# Engineering an antibody Fv against a bacterial GYD domain protein

A phenylalanine followed by three glycines marks the binding site on this bacterial GYD domain-containing protein. The binder is an antibody Fv with a heavy chain (HC) and a light chain (LC), each numbered sequentially. All structures and binding effects described here come from computation, not experiment.

Target: MQFVTLAKAAPGRAKDLFGGGLAHLNSLAQQHGIHIQVAMITYGGYDLVSVWSAPDQATANRFLRAVAETGLLVTDTMLAVPAESF

Starting design: VH: QVQLVQSGAEVKKPGASVKVSCKASGYTFGNNPITWVRQAPGQGLEWMGWIFSMKDLDNYAQRLQGRVTMTTDTSTSTAYMELRSLRSDDTAVYYCARNIAFTIVTNTGALDPWGQGTLVTVSS VL: DIQMTQSPSSLSASVGDRVTITCRASQSIGNFLNWYQQKPGKAPKLLISAASSLQSGVPSRFSGSGSGTDFTLTISSLQPDDFATYYCQQRGYEGYTFGQGTKLEIK

Here is the predicted structure of the unmutated complex.
Amino acid sequence: MQFVTLAKAAPGRAKDLFGGGLAHLNSLAQQHGIHIQVAMITYGGYDLVSVWSAPDQATANRFLRAVAETGLLVTDTMLAVPAESF
Amino acid sequence: QVQLVQSGAEVKKPGASVKVSCKASGYTFGNNPITWVRQAPGQGLEWMGWIFSMKDLDNYAQRLQGRVTMTTDTSTSTAYMELRSLRSDDTAVYYCARNIAFTIVTNTGALDPWGQGTLVTVSS
Amino acid sequence: DIQMTQSPSSLSASVGDRVTITCRASQSIGNFLNWYQQKPGKAPKLLISAASSLQSGVPSRFSGSGSGTDFTLTISSLQPDDFATYYCQQRGYEGYTFGQGTKLEIK
Repeated sequence: MQFVTLAKAAPGRAKDLFGGGLAHLNSLAQQHGIHIQVAMITYGGYDLVSVWSAPDQATANRFLRAVAETGLLVTDTMLAVPAESF
Repeated sequence: QVQLVQSGAEVKKPGASVKVSCKASGYTFGNNPITWVRQAPGQGLEWMGWIFSMKDLDNYAQRLQGRVTMTTDTSTSTAYMELRSLRSDDTAVYYCARNIAFTIVTNTGALDPWGQGTLVTVSS
Repeated sequence: DIQMTQSPSSLSASVGDRVTITCRASQSIGNFLNWYQQKPGKAPKLLISAASSLQSGVPSRFSGSGSGTDFTLTISSLQPDDFATYYCQQRGYEGYTFGQGTKLEIK
């Protein structure tokens, strides 16, 4: 299953996110069996954009819960399919 | 080829300030943090902090809080580190370095390349 | 702060020897550990990132391993050019921490 996440640093957490938080989030992804296909630091209204996959919805939910528990990010995560699949 | 070229050696008295420059070339300046590290004679490496102009953020080592300021000038692709209220134990070679893989996947804090170093000597 | 302890502080070895340098973190750092080589009068040079990823242009005799708290840099067959001081480095919320260094002397 593929997902797109748009994220911002949580209020007051930008220094934490860019100081070590990105590494911690990557470690959480590895621990949960998440494959990160794309990860970008962005200018504008968001700080991070990622495309990632999980083997099933339960795994994705556990990962998203672990990410939320860090308090580092405010996220908007969307289930996604490749456009060429249509 | 990515390069960081630092300003020349400086001799300072206790209580003075020093500002070391680090001119970057070969990549889009500001897309990666610049990290400052110092090394006292015969000693190991000590992290001082980083500056990330893309996000308008800095982060300083706790023991240097209040004495250090890191800035950038994007128009000249130059990073600066200013250390104030100098003491004799601030005598060191000061390095700038680029954080090479600043993405969620590859952000290990690895530093490449490094500047050539700037000797700052603090003596009465 | 995360403390990084290197062992040994110094060693002497001969050309052709297998050399192992260790680095221990005071708490788990996953694989966020980098290794540097520094020669006298020169800036450090990145050898290995993410515990085991060899940097482009670094000889294949260098390798890194480990995760969590215990990490190892290995030189499989020591060459004259490998005379240097080696540093491990971690990154975390509070910033970066370097090990105290390991001075490698060629006999």

Initially, HC Trp50, Phe52, Lys55, Leu57 and Phe102 surround target Phe18, while the LC meets the glycines and the helix continuing beyond them. Each step alters the template, the best design so far. Residues without HC or LC belong to the target when named as contacts.

## Step 1: LC Tyr93Ile

If LC Tyr93Ile is made, the binder is predicted to bind about equally well. The tyrosine, in CDR-L3, lies against Asp16, Gly20 and Gly21, whereas isoleucine reaches only Asp16. Covering these glycines apparently adds little, and the template keeps tyrosine.

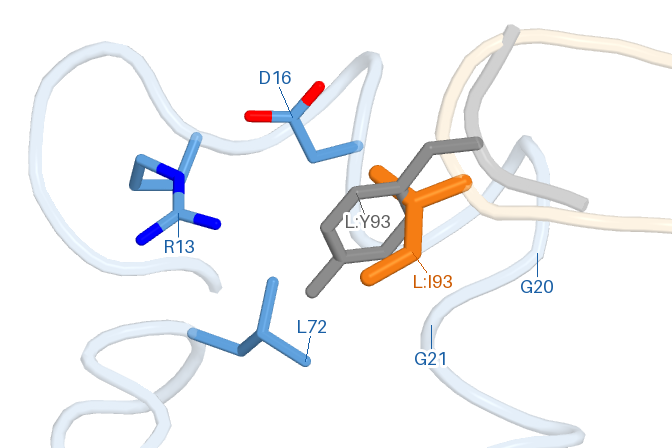
LC Tyr93Ile near target Asp16, Gly20 and Gly21, with the old side chain gray, the new one orange and target residues blue. Only one of the repeated predictions is pictured each time, with dashes for its possible hydrogen bonds; the text counts only contacts that most of the models share.

## Step 2: HC Phe52Tyr

When HC Phe52Tyr is introduced, the modelled complex is about as tight. Either ring rests on Phe18 from CDR-H2, and the added hydroxyl finds no target partner. Phenylalanine stays.

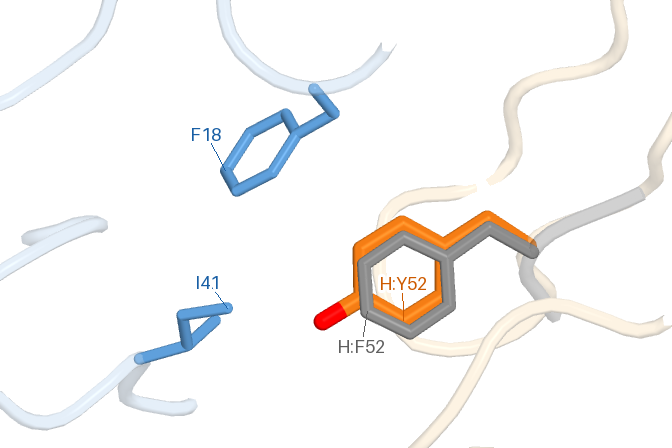
HC Phe52Tyr with target Phe18 and Ile41.

## Step 3: LC Ser53Asn

For LC Ser53Asn, the model expects binding to hold. Neither residue makes lasting contact with the target from this CDR-L2 position. Elsewhere, LC Arg91 loses its hydrogen bond to the Gly19 backbone without evident cost. The template is unchanged.

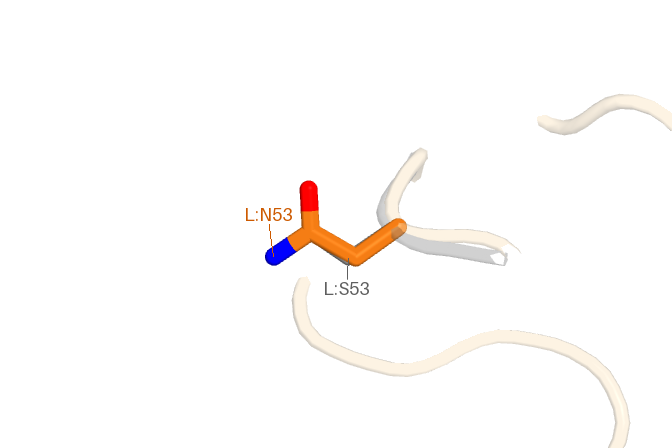
LC Ser53Asn, with the old binder overlaid on the new pose and no target residue near enough to draw.

## Step 4: LC Arg91Leu

Once LC Arg91Leu is in the sequence, predicted affinity is higher. Leucine preserves this CDR-L3 position's contact with Gly20 but gives up the hydrogen bond to Gly19. Meanwhile, HC Trp50 gains contact with Lys15, and LC Tyr93 with His24.

Burying a charge is costly, and one backbone hydrogen bond may not repay it. A nonpolar side chain plausibly suits this uncharged surface better. The variant becomes the template.

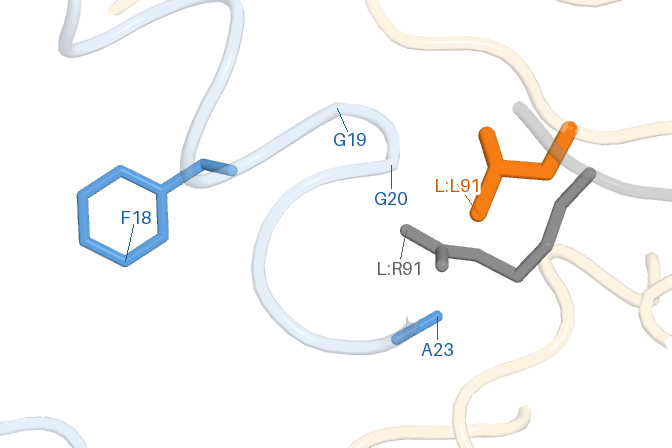
LC Arg91Leu with target Phe18, Gly19, Gly20 and Ala23.

## Step 5: LC Tyr93Ile

Given LC Tyr93Ile, the variant is expected to roughly equal the new template. Tyrosine now touches Asp16, Gly20, Gly21, His24 and Leu72, and hydrogen-bonds to His24. Isoleucine retains only the packing against Asp16 and His24. However, LC Gly92 forms a backbone hydrogen bond with Gly20 and LC Phe32 reaches Asn26, which may compensate. Tyrosine remains.

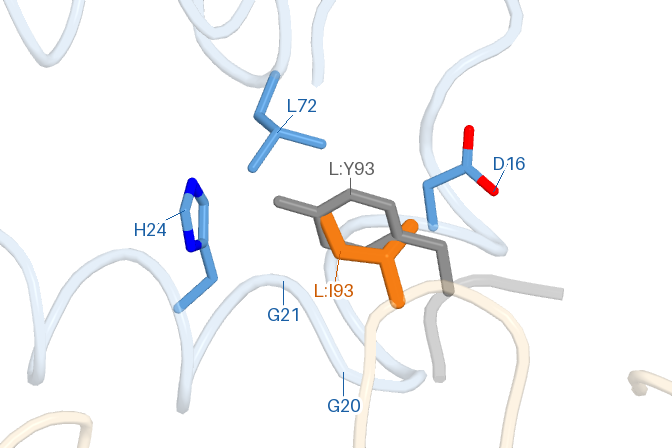
LC Tyr93Ile with target Asp16, Gly20, Gly21, His24 and Leu72.

## Step 6: HC Ile104Val

HC Ile104Val leaves predicted binding essentially unchanged. Isoleucine extends from CDR-H3 to Leu22, Asn26, Ala39 and Leu48, while the shorter valine only grazes Ala39. The contacts do not explain why this loss is tolerated. The template keeps isoleucine.

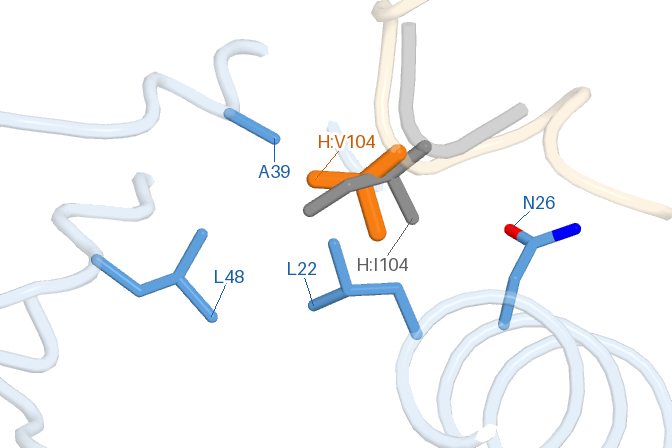
HC Ile104Val with target Leu22, Asn26, Ala39 and Leu48.

## Step 7: HC Gly109Tyr

If HC Gly109Tyr is made, the binder is predicted to bind better. Glycine at this CDR-H3 position has no stable target contact, but tyrosine lies against Gly19 and Gly20. Because glycines leave the backbone exposed, a flat ring can approach closely and probably fills vacant space.

HC Phe102 and Asn107 also gain contact with Asn26, the latter through a hydrogen bond. These gains appear to outweigh the loss of the HC Asp58 salt bridge to Lys15 and of packing at Ile41 and Ser27. The change is carried forward.

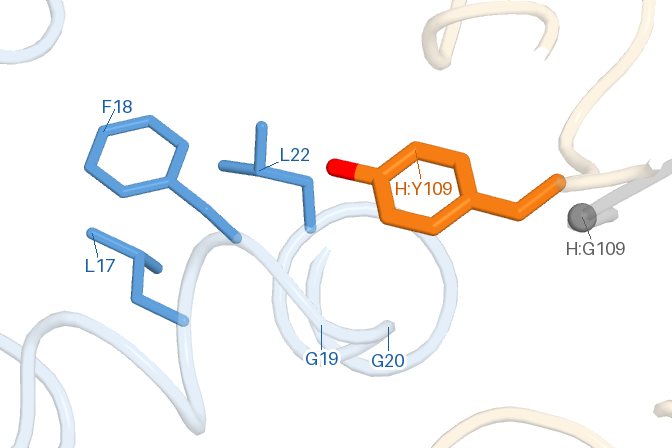
HC Gly109Tyr with target Phe18, Gly19, Gly20 and Leu22.

## Step 8: LC Phe32Val

When LC Phe32Val is introduced, the modelled complex is tighter. Both side chains touch Ala23 and His24 from CDR-L1, so the main differences lie elsewhere. LC Asn31 now hydrogen-bonds to Ser27 through backbone and side chain, and HC Asn107 bonds to Gln30, although some HC packing on Asn26 and Gly19 disappears.

The smaller valine may let the loops settle against the polar face of the helix. This variant becomes the template.

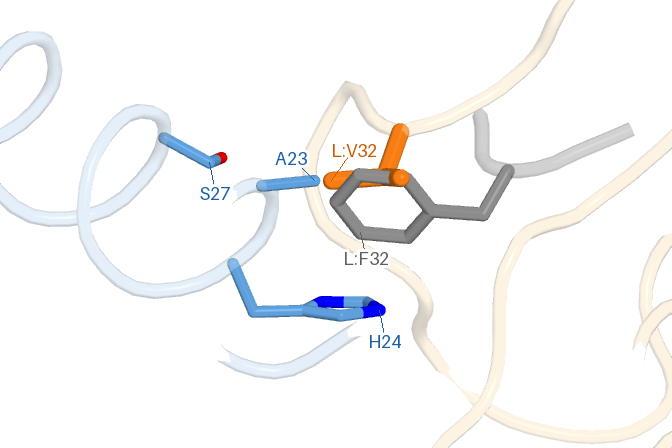
LC Phe32Val with target Ala23, His24 and Ser27.

## Step 9: LC Tyr93Ile

For LC Tyr93Ile in this background, the model expects binding to hold. Isoleucine keeps Asp16 but abandons Gly20, Gly21, His24 and Leu72, and HC Asn107 loses its bond to Gln30. Tyrosine stays, yet its comparisons with isoleucine show that a broad footprint need not mean a large contribution.

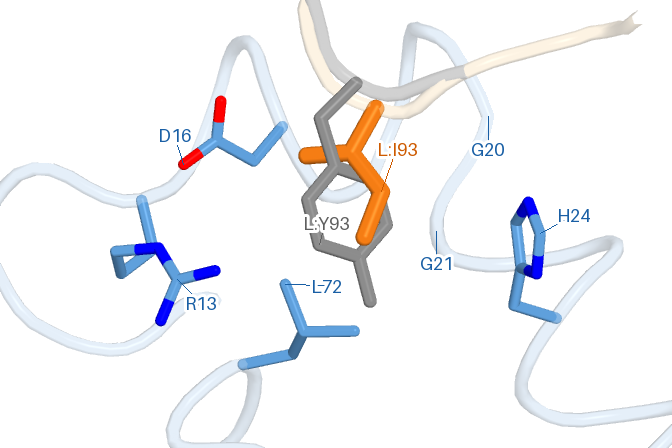
LC Tyr93Ile with target Asp16, Gly20, Gly21, His24 and Leu72.

## Step 10: HC Met54Phe

Once HC Met54Phe is in the sequence, expected affinity is much the same. Both residues cover Ile41, Thr42 and Tyr43 from CDR-H2, and neighbouring HC Lys55 gains contact with Ile41. The patch seems to accept either large hydrophobic side chain. Methionine is retained.

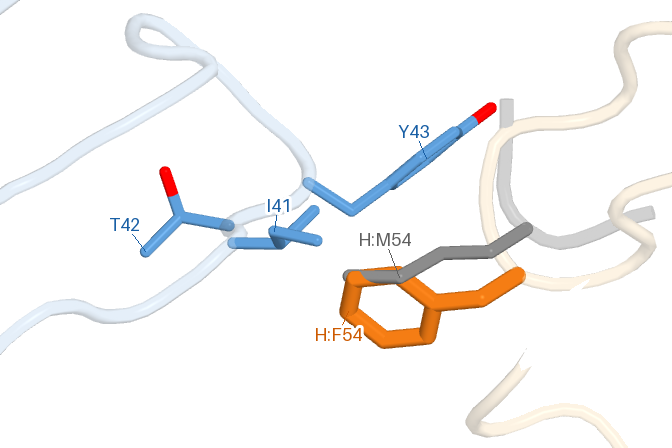
HC Met54Phe with target Ile41, Thr42 and Tyr43.

## Step 11: LC Ile29Tyr

Given LC Ile29Tyr, the variant is expected to fall short of the template. Isoleucine only brushes His24, and tyrosine makes no persistent target contact. LC Asn31 loses its backbone bond to Ser27, HC Asn107 its bond to Gln30, and HC Trp50 its contact with Lys15.

New contacts from HC Ile104 to Asn26 and HC Tyr109 to the Ala23 backbone apparently do not compensate. This position commonly supports CDR-L1 from within, so a bulky ring may distort the loop. Isoleucine stays.

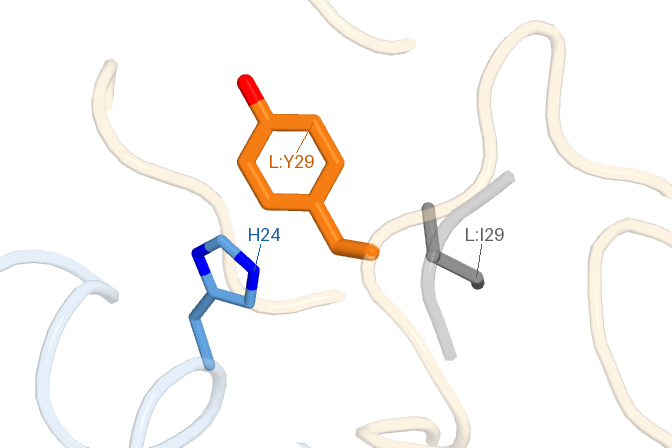
LC Ile29Tyr with target His24.

## Step 12: HC Lys55Asn

HC Lys55Asn weakens predicted binding. This CDR-H2 lysine rests against Phe18, hydrogen-bonds to the Thr42 backbone and forms a salt bridge with Asp47. Asparagine, short and neutral, offers only a hydrogen bond to Tyr43.

HC Trp50 also loses Phe18 and HC Met54 loses Ile41 and Thr42, although HC Phe102 gains Asn26. Lysine's length and charge probably anchor the whole loop, and the template keeps it.

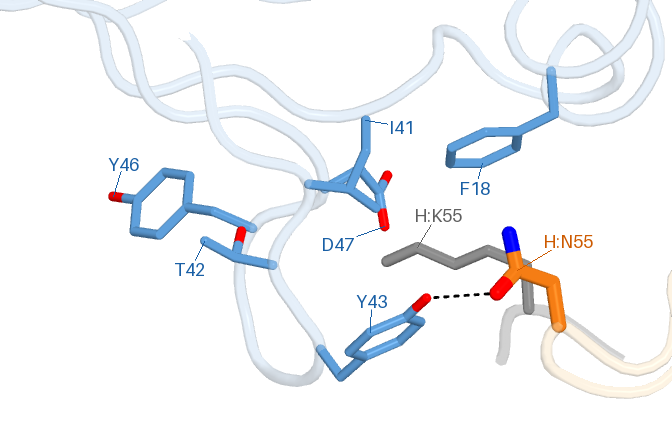
HC Lys55Asn with target Phe18, Thr42, Tyr43 and Asp47.

## Step 13: HC Trp50His

If HC Trp50His is made, the binder is predicted to bind worse. Tryptophan, in CDR-H2, spans Lys15, Phe18 and Gly19, whereas histidine touches only Gly19. HC Leu57 picks up Lys15 and HC Phe102 picks up Asn26, but the smaller, more polar ring likely leaves Phe18 less well enclosed. Tryptophan remains.

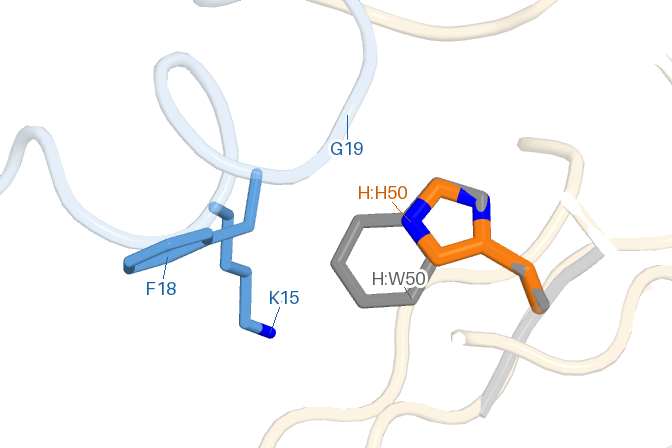
HC Trp50His with target Lys15, Phe18 and Gly19.

## Step 14: LC Gly30Glu

When LC Gly30Glu is introduced, the modelled complex is about as tight. Glycine in CDR-L1 merely skims Ser27 and Gln31, while glutamate contacts His24 and Ser27 and hydrogen-bonds to His24. Losing the HC Asn107 bond to Gln30 and the LC Asn31 backbone bond to Ser27 may cancel the gain. Glycine stays.

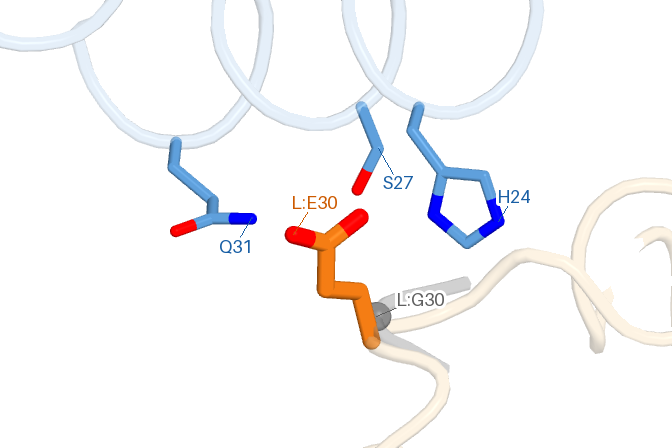
LC Gly30Glu with target His24, Ser27 and Gln31.

## Step 15: HC Asn59Thr

For HC Asn59Thr, the model expects binding to hold. Both small polar residues make only glancing contact with Lys15 from CDR-H2, so the template is unchanged.

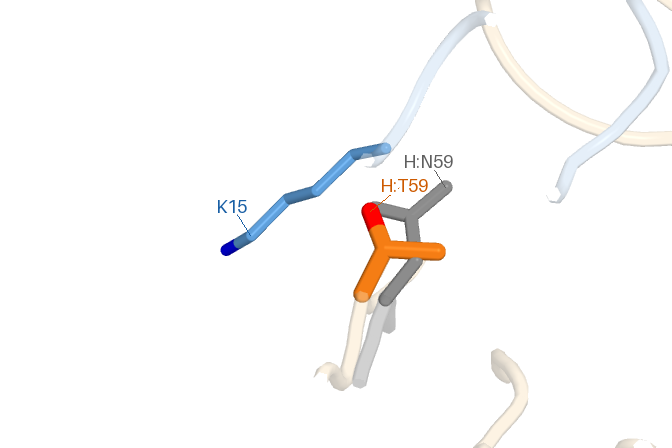
HC Asn59Thr with target Lys15.

## The resulting design

The best design combines LC Arg91Leu, HC Gly109Tyr and LC Phe32Val. It is predicted to bind far better than the start, with a confidently modelled interface. In that model, HC Tyr109 sits against Leu22, Ala23 and Asn26, and the LC Leu91 backbone hydrogen-bonds to His24.

Final design: VH: QVQLVQSGAEVKKPGASVKVSCKASGYTFGNNPITWVRQAPGQGLEWMGWIFSMKDLDNYAQRLQGRVTMTTDTSTSTAYMELRSLRSDDTAVYYCARNIAFTIVTNTYALDPWGQGTLVTVSS VL: DIQMTQSPSSLSASVGDRVTITCRASQSIGNVLNWYQQKPGKAPKLLISAASSLQSGVPSRFSGSGSGTDFTLTISSLQPDDFATYYCQQLGYEGYTFGQGTKLEIK

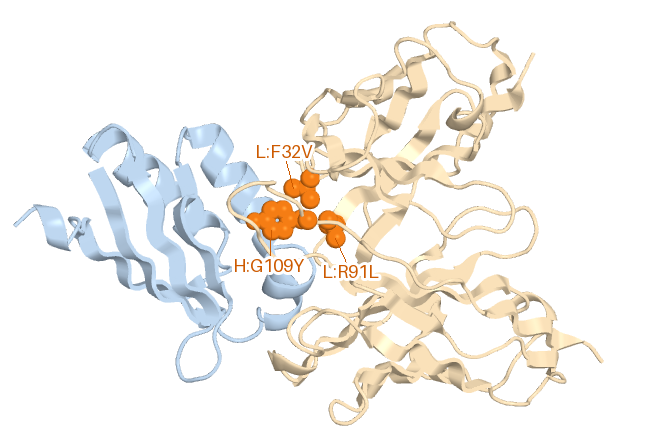
The whole complex, with the target pale blue, the binder pale orange and side chains that differ from the start as orange spheres.

## What this target wants

Around target Phe18, the predictions favor a large aromatic residue at HC 50 and a long, positive side chain at HC 55 that reaches Asp47. Phenylalanine or tyrosine serves at HC 52, and methionine or phenylalanine at HC 54.

Near the glycines and the following helix, they favor tyrosine at HC 109, nonpolar leucine at LC 91 and compact valine at LC 32. Asparagines at LC 31 and HC 107 supply hydrogen bonds to Asn26, Ser27 and Gln30, though neither was varied. LC 93 and HC 104 tolerate the smaller residues tried.

The predictions argue against shrinking HC 50, replacing the HC 55 lysine with a short neutral residue, placing arginine at LC 91, and crowding CDR-L1 with aromatic rings at LC 29 or 32.